Client: How does a binder grip an exposed strand, where backbone groups need hydrogen bonds and nonpolar side chains lie among charged ones? My target is a putative restriction endonuclease domain-containing protein from unclassified Acidobacteriota, possibly a single domain.

Target: MSARRRGWGPMKLTVDEYFLMPESVRPMELVWGRVREPPSPRYGHQSVVTHLAALLDQHVRQHDLGKVCVAPMDVVLDTQAALVVQPDIVFVATPHLARIRDRVWGAPDLVVEVVSRGTAKRDRTTKLGWYADYGVSECWVVDPVYHFVEVVDLQRQPPVWVRYEGDLAVRSRVLPQWDAPAAAIFS

Starting 67-residue minibinder: MKFDLGFGKVTSVMVIPLDNPDDPSKVILRIQAMAGGELASSDVTIDKKTFDIDEAIEEIKKNVLKN

Structure prediction before any mutation:
């Protein structure tokens, strides 16, 4: 097992080698063949993930739109370049359900990223670039401290961010019947 | 890219809804575009109930691309 032998730094892994690594209780990602280990999430982050995932899952089931899943869940964006991420929540629309196998193989239709204070702003901008490049339609960037949701339309060029807070209903192209106000996500 | 002149000047768009202190039935959309390392901003006031992000974005595209 070559990855463990050289530590975590300079060794590049293929996706196949990455999936043969011993399982970890902490989420890991593979970025251009190099393992990244994000900070452990805090309660405020996890509380918002739980609540929003429940709202999304209920909505998606009620309207028969597809499937919702939460991290840890590997999303393989690029097998050749070795890019595997773990977004906080993913939604895959019904026409694309073949992407869901033992993992998610290919771009989800919607990705939700809940901000944590340990995450650099540059890191979030980099991930949005990957989502746009690999065909994610929309990303929700959710701030559990300041209670806003930024909906990023990744199908537009240039991308468009819309910030929602308070009683404004969150608008989504991917979930056109979604009408919950931003405040509901933090309640 | 499809928006050669606009793309060469605009790399991202941010829409920030703001409370309207004079009329609570309306929202002020602050539309910010990053172009050539500069930030351009324009405000549009619209009805809160008929809030249409796509119309607001198209208005900004026309203003940015027209010149």
């Amino acid at each position: 097992m070559s990855a463990r032998r050289r530590g975590w730094g300079p060794m590049k892994l293929t996706v196949d080698e990455y999936f043969l690594m011993p399982e970890s209780v902490r989420p890991m990602e593979l970025v251009w063949g190099r393992v990244r280990e994000p900070p452990s999430p805090r309660y405020g982050h996890q509380s918002v993930v739980t609540h929003l995932a429940a709202l999304l899952d209920q909505h998606v089931r009620q309207h028969d739109l597809g499937k919702v899943c939460v991290a840890p869940m590997d999303v393989v964006l690029d097998t050749q370049a070795a890019l595997v991420v773990q977004p906080d929540i993913v939604f895959v629309a019904t026409p694309h359900l073949a992407r869901i196998r033992d993992r998610v193989w290919g771009a989800p239709d919607l990705v939700v990223e809940v901000v944590s204070r340990g995450t650099a702003k540059r890191d979030r901008t980099t991930k949005l670039g990957w989502y746009a490049d690999y065909g994610v339609s929309e990303c929700w960037v959710v701030d559990p401290v300041y209670h806003f949701v930024e909906v990023v339309d990744l199908q537009r060029q240039p991308p468009v961010w819309v910030r929602y807070e308070g009683d404004l209903a969150v608008r989504s192209r991917v979930l056109p019947q979604w009408d919950a106000p931003a405040a509901a996500i933090f309640s | 890219m499809k928006f050669d002149l606009g793309f060469g000047k605009v790399t991202s768009v941010m829409v920030i809804p703001l409370d309207n202190p004079d009329d609570p039935s309306k929202v002020i959309l602050r539309i910010q575009a990053m172009a050539g390392g500069e930030l351009a901003s324009s405000d549009v006031t619209i009805d809160k109930k008929t809030f249409d992000i796509d119309e607001a974005i198209e208005e900004i595209k026309k203003n940015v691309l027209k010149n």

Consultant: The binder's first strand pairs with target P159, W161 and R163, while its helix lies against R156, V160 and V162. All structures and binding changes here are computed, with no measurement to confirm them.

Client: Take S12K with D52N. Binder S12, in the first strand, grazes target P158 and P159; loop residue D52 has no stable contact.

Consultant: The pair is predicted to be neutral, so the start remains the working design. K12 rests against target W161, apparently to little effect, and N52 finds no partner.

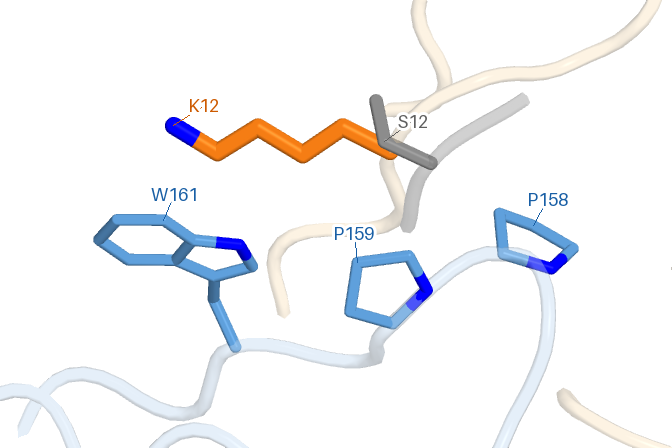
S12K beside target P158, P159 and W161, with the old side chain gray, the new one orange and target residues blue. Dashes in these pictures mark polar contacts in a single prediction; the text goes by what most predictions agree on, which may be fewer bonds.

Client: What about P17V with D19K, along that strand? P17 touches target L168, while D19 holds nothing steadily.

Consultant: This mutant is predicted to strengthen binding greatly and becomes the working design. V17 makes a backbone hydrogen bond with target R163 and contacts Y164 and L168. K19 forms a salt bridge with target D167 and also meets L168. Valine probably extends strand pairing by supplying the backbone NH that proline lacks, while lysine complements an acidic neighbor. Their contributions cannot be separated.

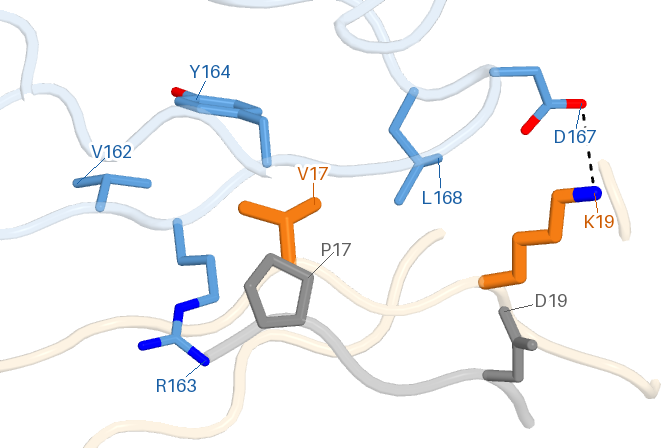
P17V and D19K with target V162, R163, Y164, D167 and L168.

Client: And V13L with K48Y? Strand residue V13 touches target V160 and pairs with W161; the loop backbone at K48 bonds to target R171.

Consultant: The prediction is neutral, and neither is kept. L13 preserves valine's contacts, suggesting room for a larger aliphatic group. Y48 meets target L168 and hydrogen-bonds to the A169 backbone, while binder M14 leaves target E150.

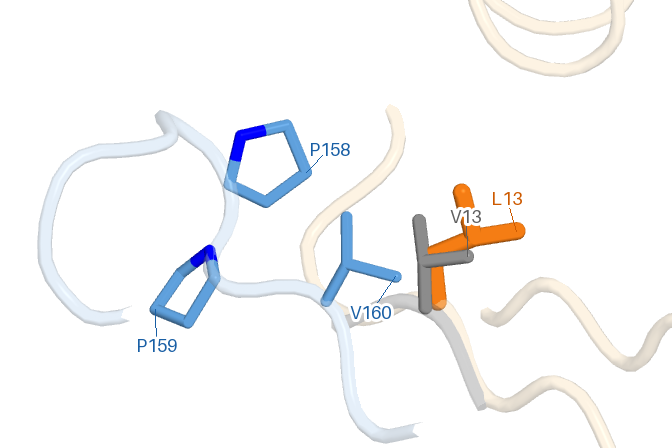
V13L near target P158, P159 and V160.

Client: Consider V15D with V17M. Binder V15 pairs with the backbone of target W161 and R163 and leans on V162. Binder V17 contacts target R163, Y164 and L168.

Consultant: Together they are predicted to be strongly deleterious and are dropped. No reliable bound arrangement emerges. Burying a charge against target V162 is a plausible cause, though methionine may contribute.

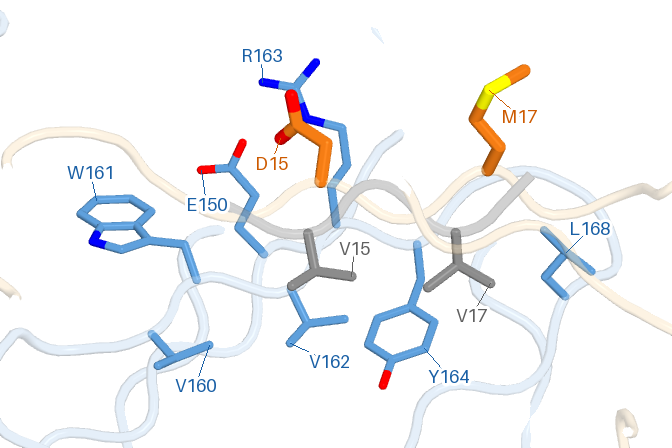
V15D and V17M laid onto the earlier pose, near target residues including V162, Y164 and L168.

Client: What of V15K with F51L? That replaces the valine over target V162 and a loop phenylalanine resting on target R171.

Consultant: This pair is predicted to weaken binding sharply, so the working design stands. The mutant cannot be placed with confidence. A charge at position 15 may again be responsible, but neither replacement is isolated.

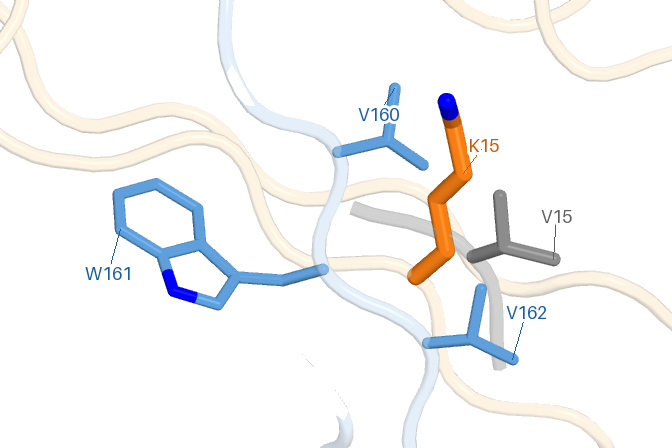
V15K with target V160, W161 and V162.

Client: How about M14Y with K49Y? Strand residue M14 touches target E150 and W161; loop residue K49 has no lasting partner.

Consultant: They are predicted to be deleterious and are left out. Y14 keeps target W161 but loses E150, Y49 only brushes target R171, and binder I57 loses target V160. Poorer packing may explain the decline.

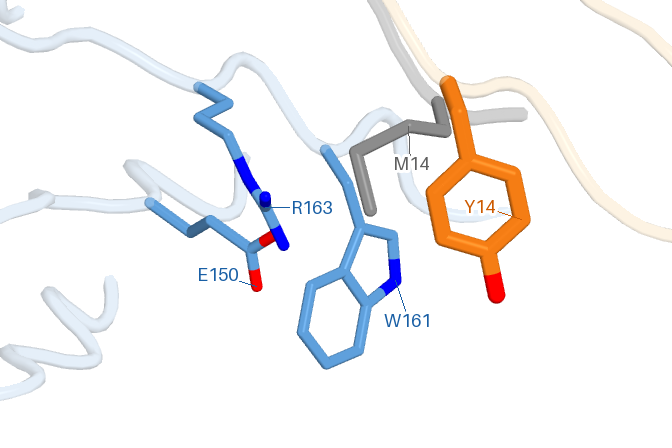
M14Y beside target E150, W161 and R163.

Client: Suppose V15W comes alone, at the paired position over target V162.

Consultant: It is predicted to weaken binding greatly, and valine stays. W15 retains the backbone bonds and touches target W161 and V162, but binder V13 loses both its V160 contact and its W161 hydrogen bond. The bulky ring probably disturbs the neighboring pairing.

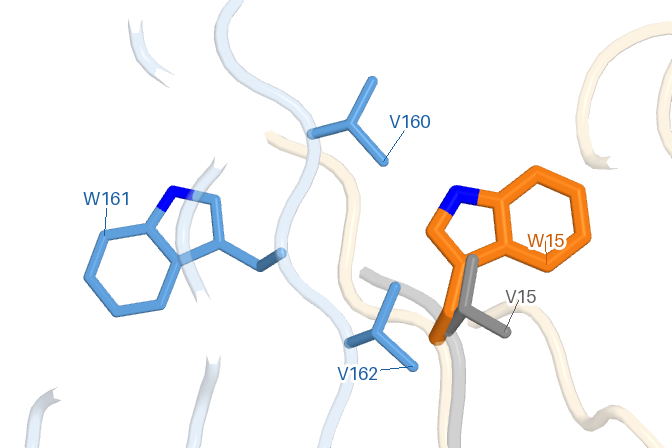
V15W with target V160, W161 and V162.

Client: And L18V? This first-strand leucine only skims target L168.

Consultant: That replacement is predicted to be deleterious and is not adopted. V18 skims the same residue, so the contacts offer no explanation.

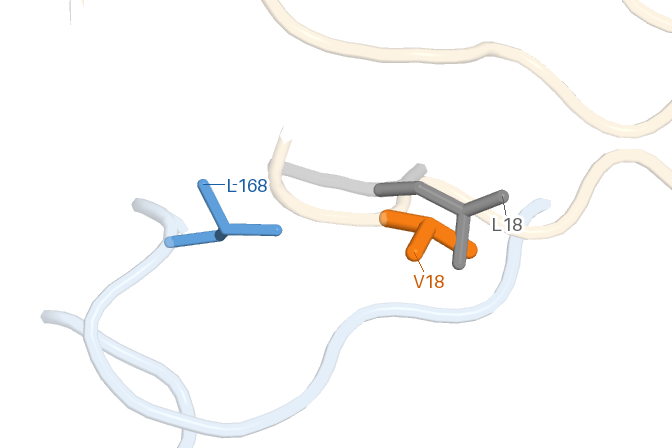
L18V near target L168.

Client: What does K49D do, in the loop where lysine makes no stable target contact?

Consultant: Its predicted effect is neutral, so K49 remains. D49 hydrogen-bonds through its backbone to target R171, which seems to add little overall.

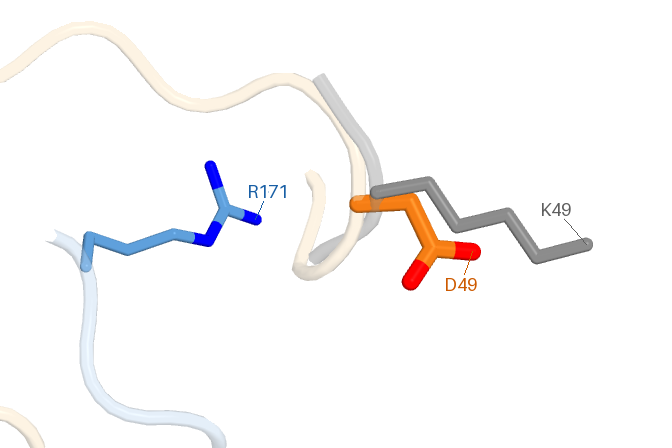
K49D near target R171.

Client: Take K19L with I57T. Binder K19 bridges to target D167 and touches L168; helix residue I57 sits against target V160.

Consultant: The combination is predicted to weaken binding and is set aside. L19 keeps target L168 but cannot form the salt bridge, and T57 merely grazes target R156. Lost charge pairing, lost nonpolar packing or both could be responsible.

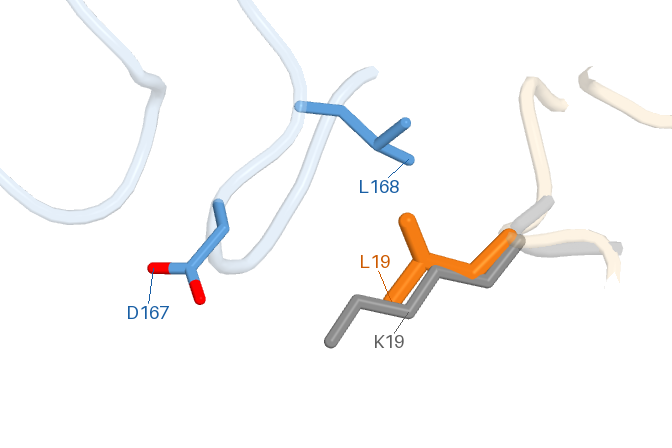
K19L beside target D167 and L168.

Client: What about A40K, in the binder's third strand? The alanine has no regular contact with the target.

Consultant: It is predicted to be beneficial and joins the working design. K40 has no stable partner either. Elsewhere, backbone hydrogen bonds appear from binder F3 to target Q157 and binder F51 to target R171, while binder M14 loses target E150. The benefit is presumably indirect, and its cause is unclear.

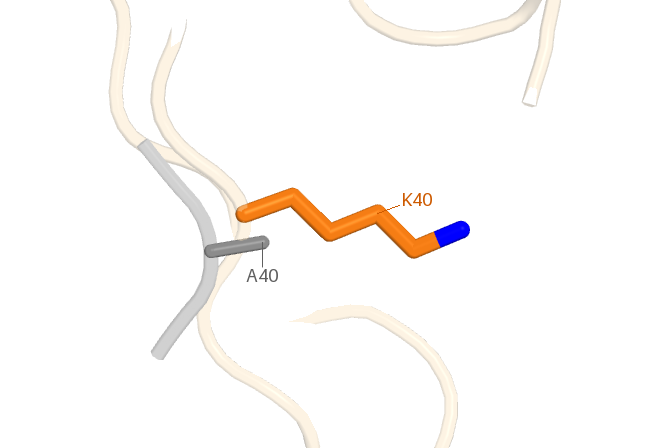
A40K, with no target residue near enough to draw.

Client: And L5I with S12E? Loop residue L5 rests on target P158, which strand residue S12 just brushes.

Consultant: This mutant is predicted to be deleterious, and neither replacement is retained. I5 loses its contact, and E12 only grazes target P158, P159 and W161. Backbone bonds rearrange elsewhere, and binder I57 leaves target R156. The lost packing may matter, but the blame cannot be divided.

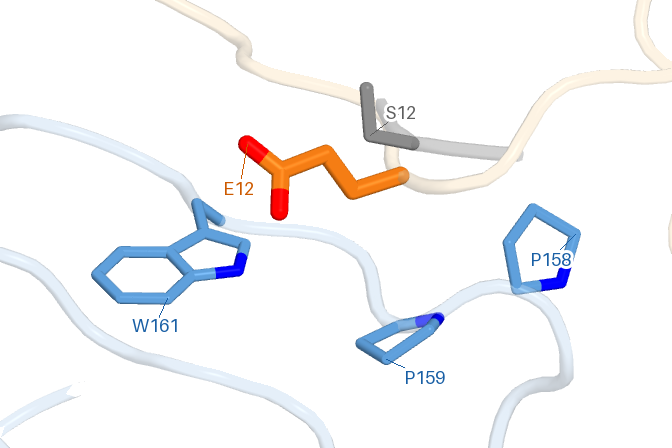
S12E near target P158, P159 and W161.

Client: How does F51Q fare? This loop phenylalanine now lies against target Y164 and R171, with a backbone hydrogen bond to R171.

Consultant: It is predicted to strengthen binding greatly and enters the working design. Q51 itself holds no target residue steadily, but the binder shifts. Binder K19 gains packing against target D167, and I57 against V162. Binder D54 trades salt bridges with target R156 and R173 for one with R171, and binder F3 loses its bond to Q157. Removing the ring may let the helix settle more favorably.

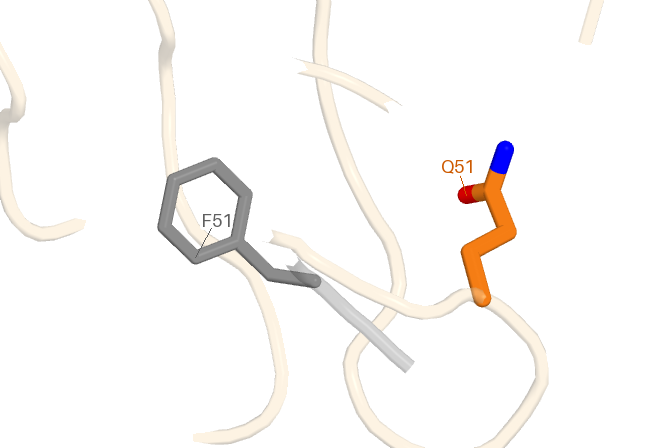
F51Q with the old binder laid onto the new pose and no target residue near enough to draw.

Client: What about I31V, in the second strand, where isoleucine has no stable target partner?

Consultant: The replacement is predicted to be neutral, so I31 stays. V31 likewise lacks a partner, which may be why trimming it matters little, although binder M14 regains target E150.

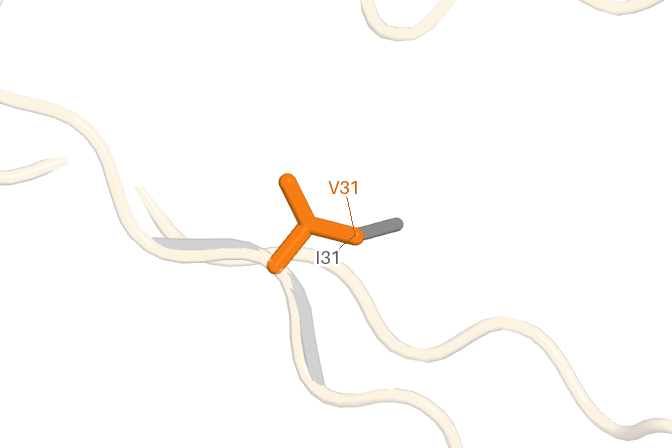
I31V, with no target residue within drawing range.

Client: And V15T? The valine still pairs with target W161 and R163 and covers V162.

Consultant: It is predicted to be strongly deleterious and is rejected. T15 keeps those contacts, and some packing appears elsewhere, though binder K61 loses target R156. The contacts alone hardly explain so large a drop. Threonine swaps a methyl for a hydroxyl, which is probably costly to bury. A need for a compact, nonpolar side chain would fit the aspartate, lysine and tryptophan mutants too.

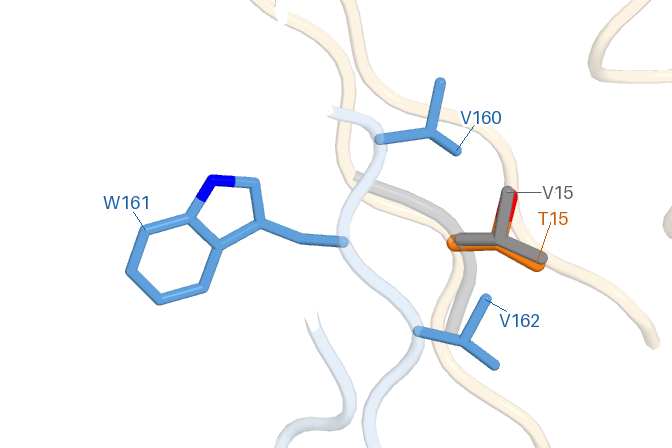
V15T with target V160, W161 and V162.

Client: Which design comes out best overall?

Consultant: The one carrying P17V, D19K, A40K and F51Q. It is predicted to bind far better than the start, with a confidently modelled interface.

Final design: MKFDLGFGKVTSVMVIVLKNPDDPSKVILRIQAMAGGELKSSDVTIDKKTQDIDEAIEEIKKNVLKN

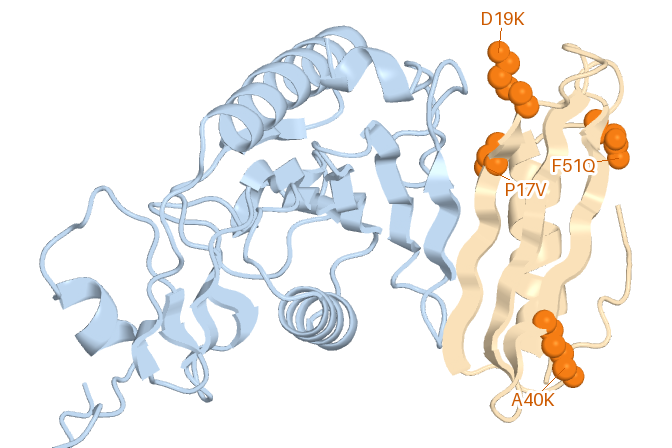
The final complex, with the target pale blue, the binder pale orange and side chains differing from the start as orange spheres.

Client: So what does this target want from a binder?

Consultant: The predictions favor a strand paired with target W161 and R163 through binder positions 13, 15 and 17, laying nonpolar side chains over V160, V162, Y164 and L168. Position 13 accepts valine or leucine, position 15 favors valine, and M14 covers target W161. V17, with its backbone NH, and K19, facing target D167, are favored together.

Alongside, the modelled helix puts nonpolar I57 on target V162 and L65 on P158 and V160. Its charges meet opposite ones: D54 with target R171, E58 with R156 and R173, and K61 with D153. Glutamine at 51, lysine at 40 and leucine at 18 are preferred despite little direct contact. Above all, the predictions argue against charge, polarity or bulk at position 15, and more tentatively against proline within the pairing strand or giving up the D167 salt bridge and helix packing.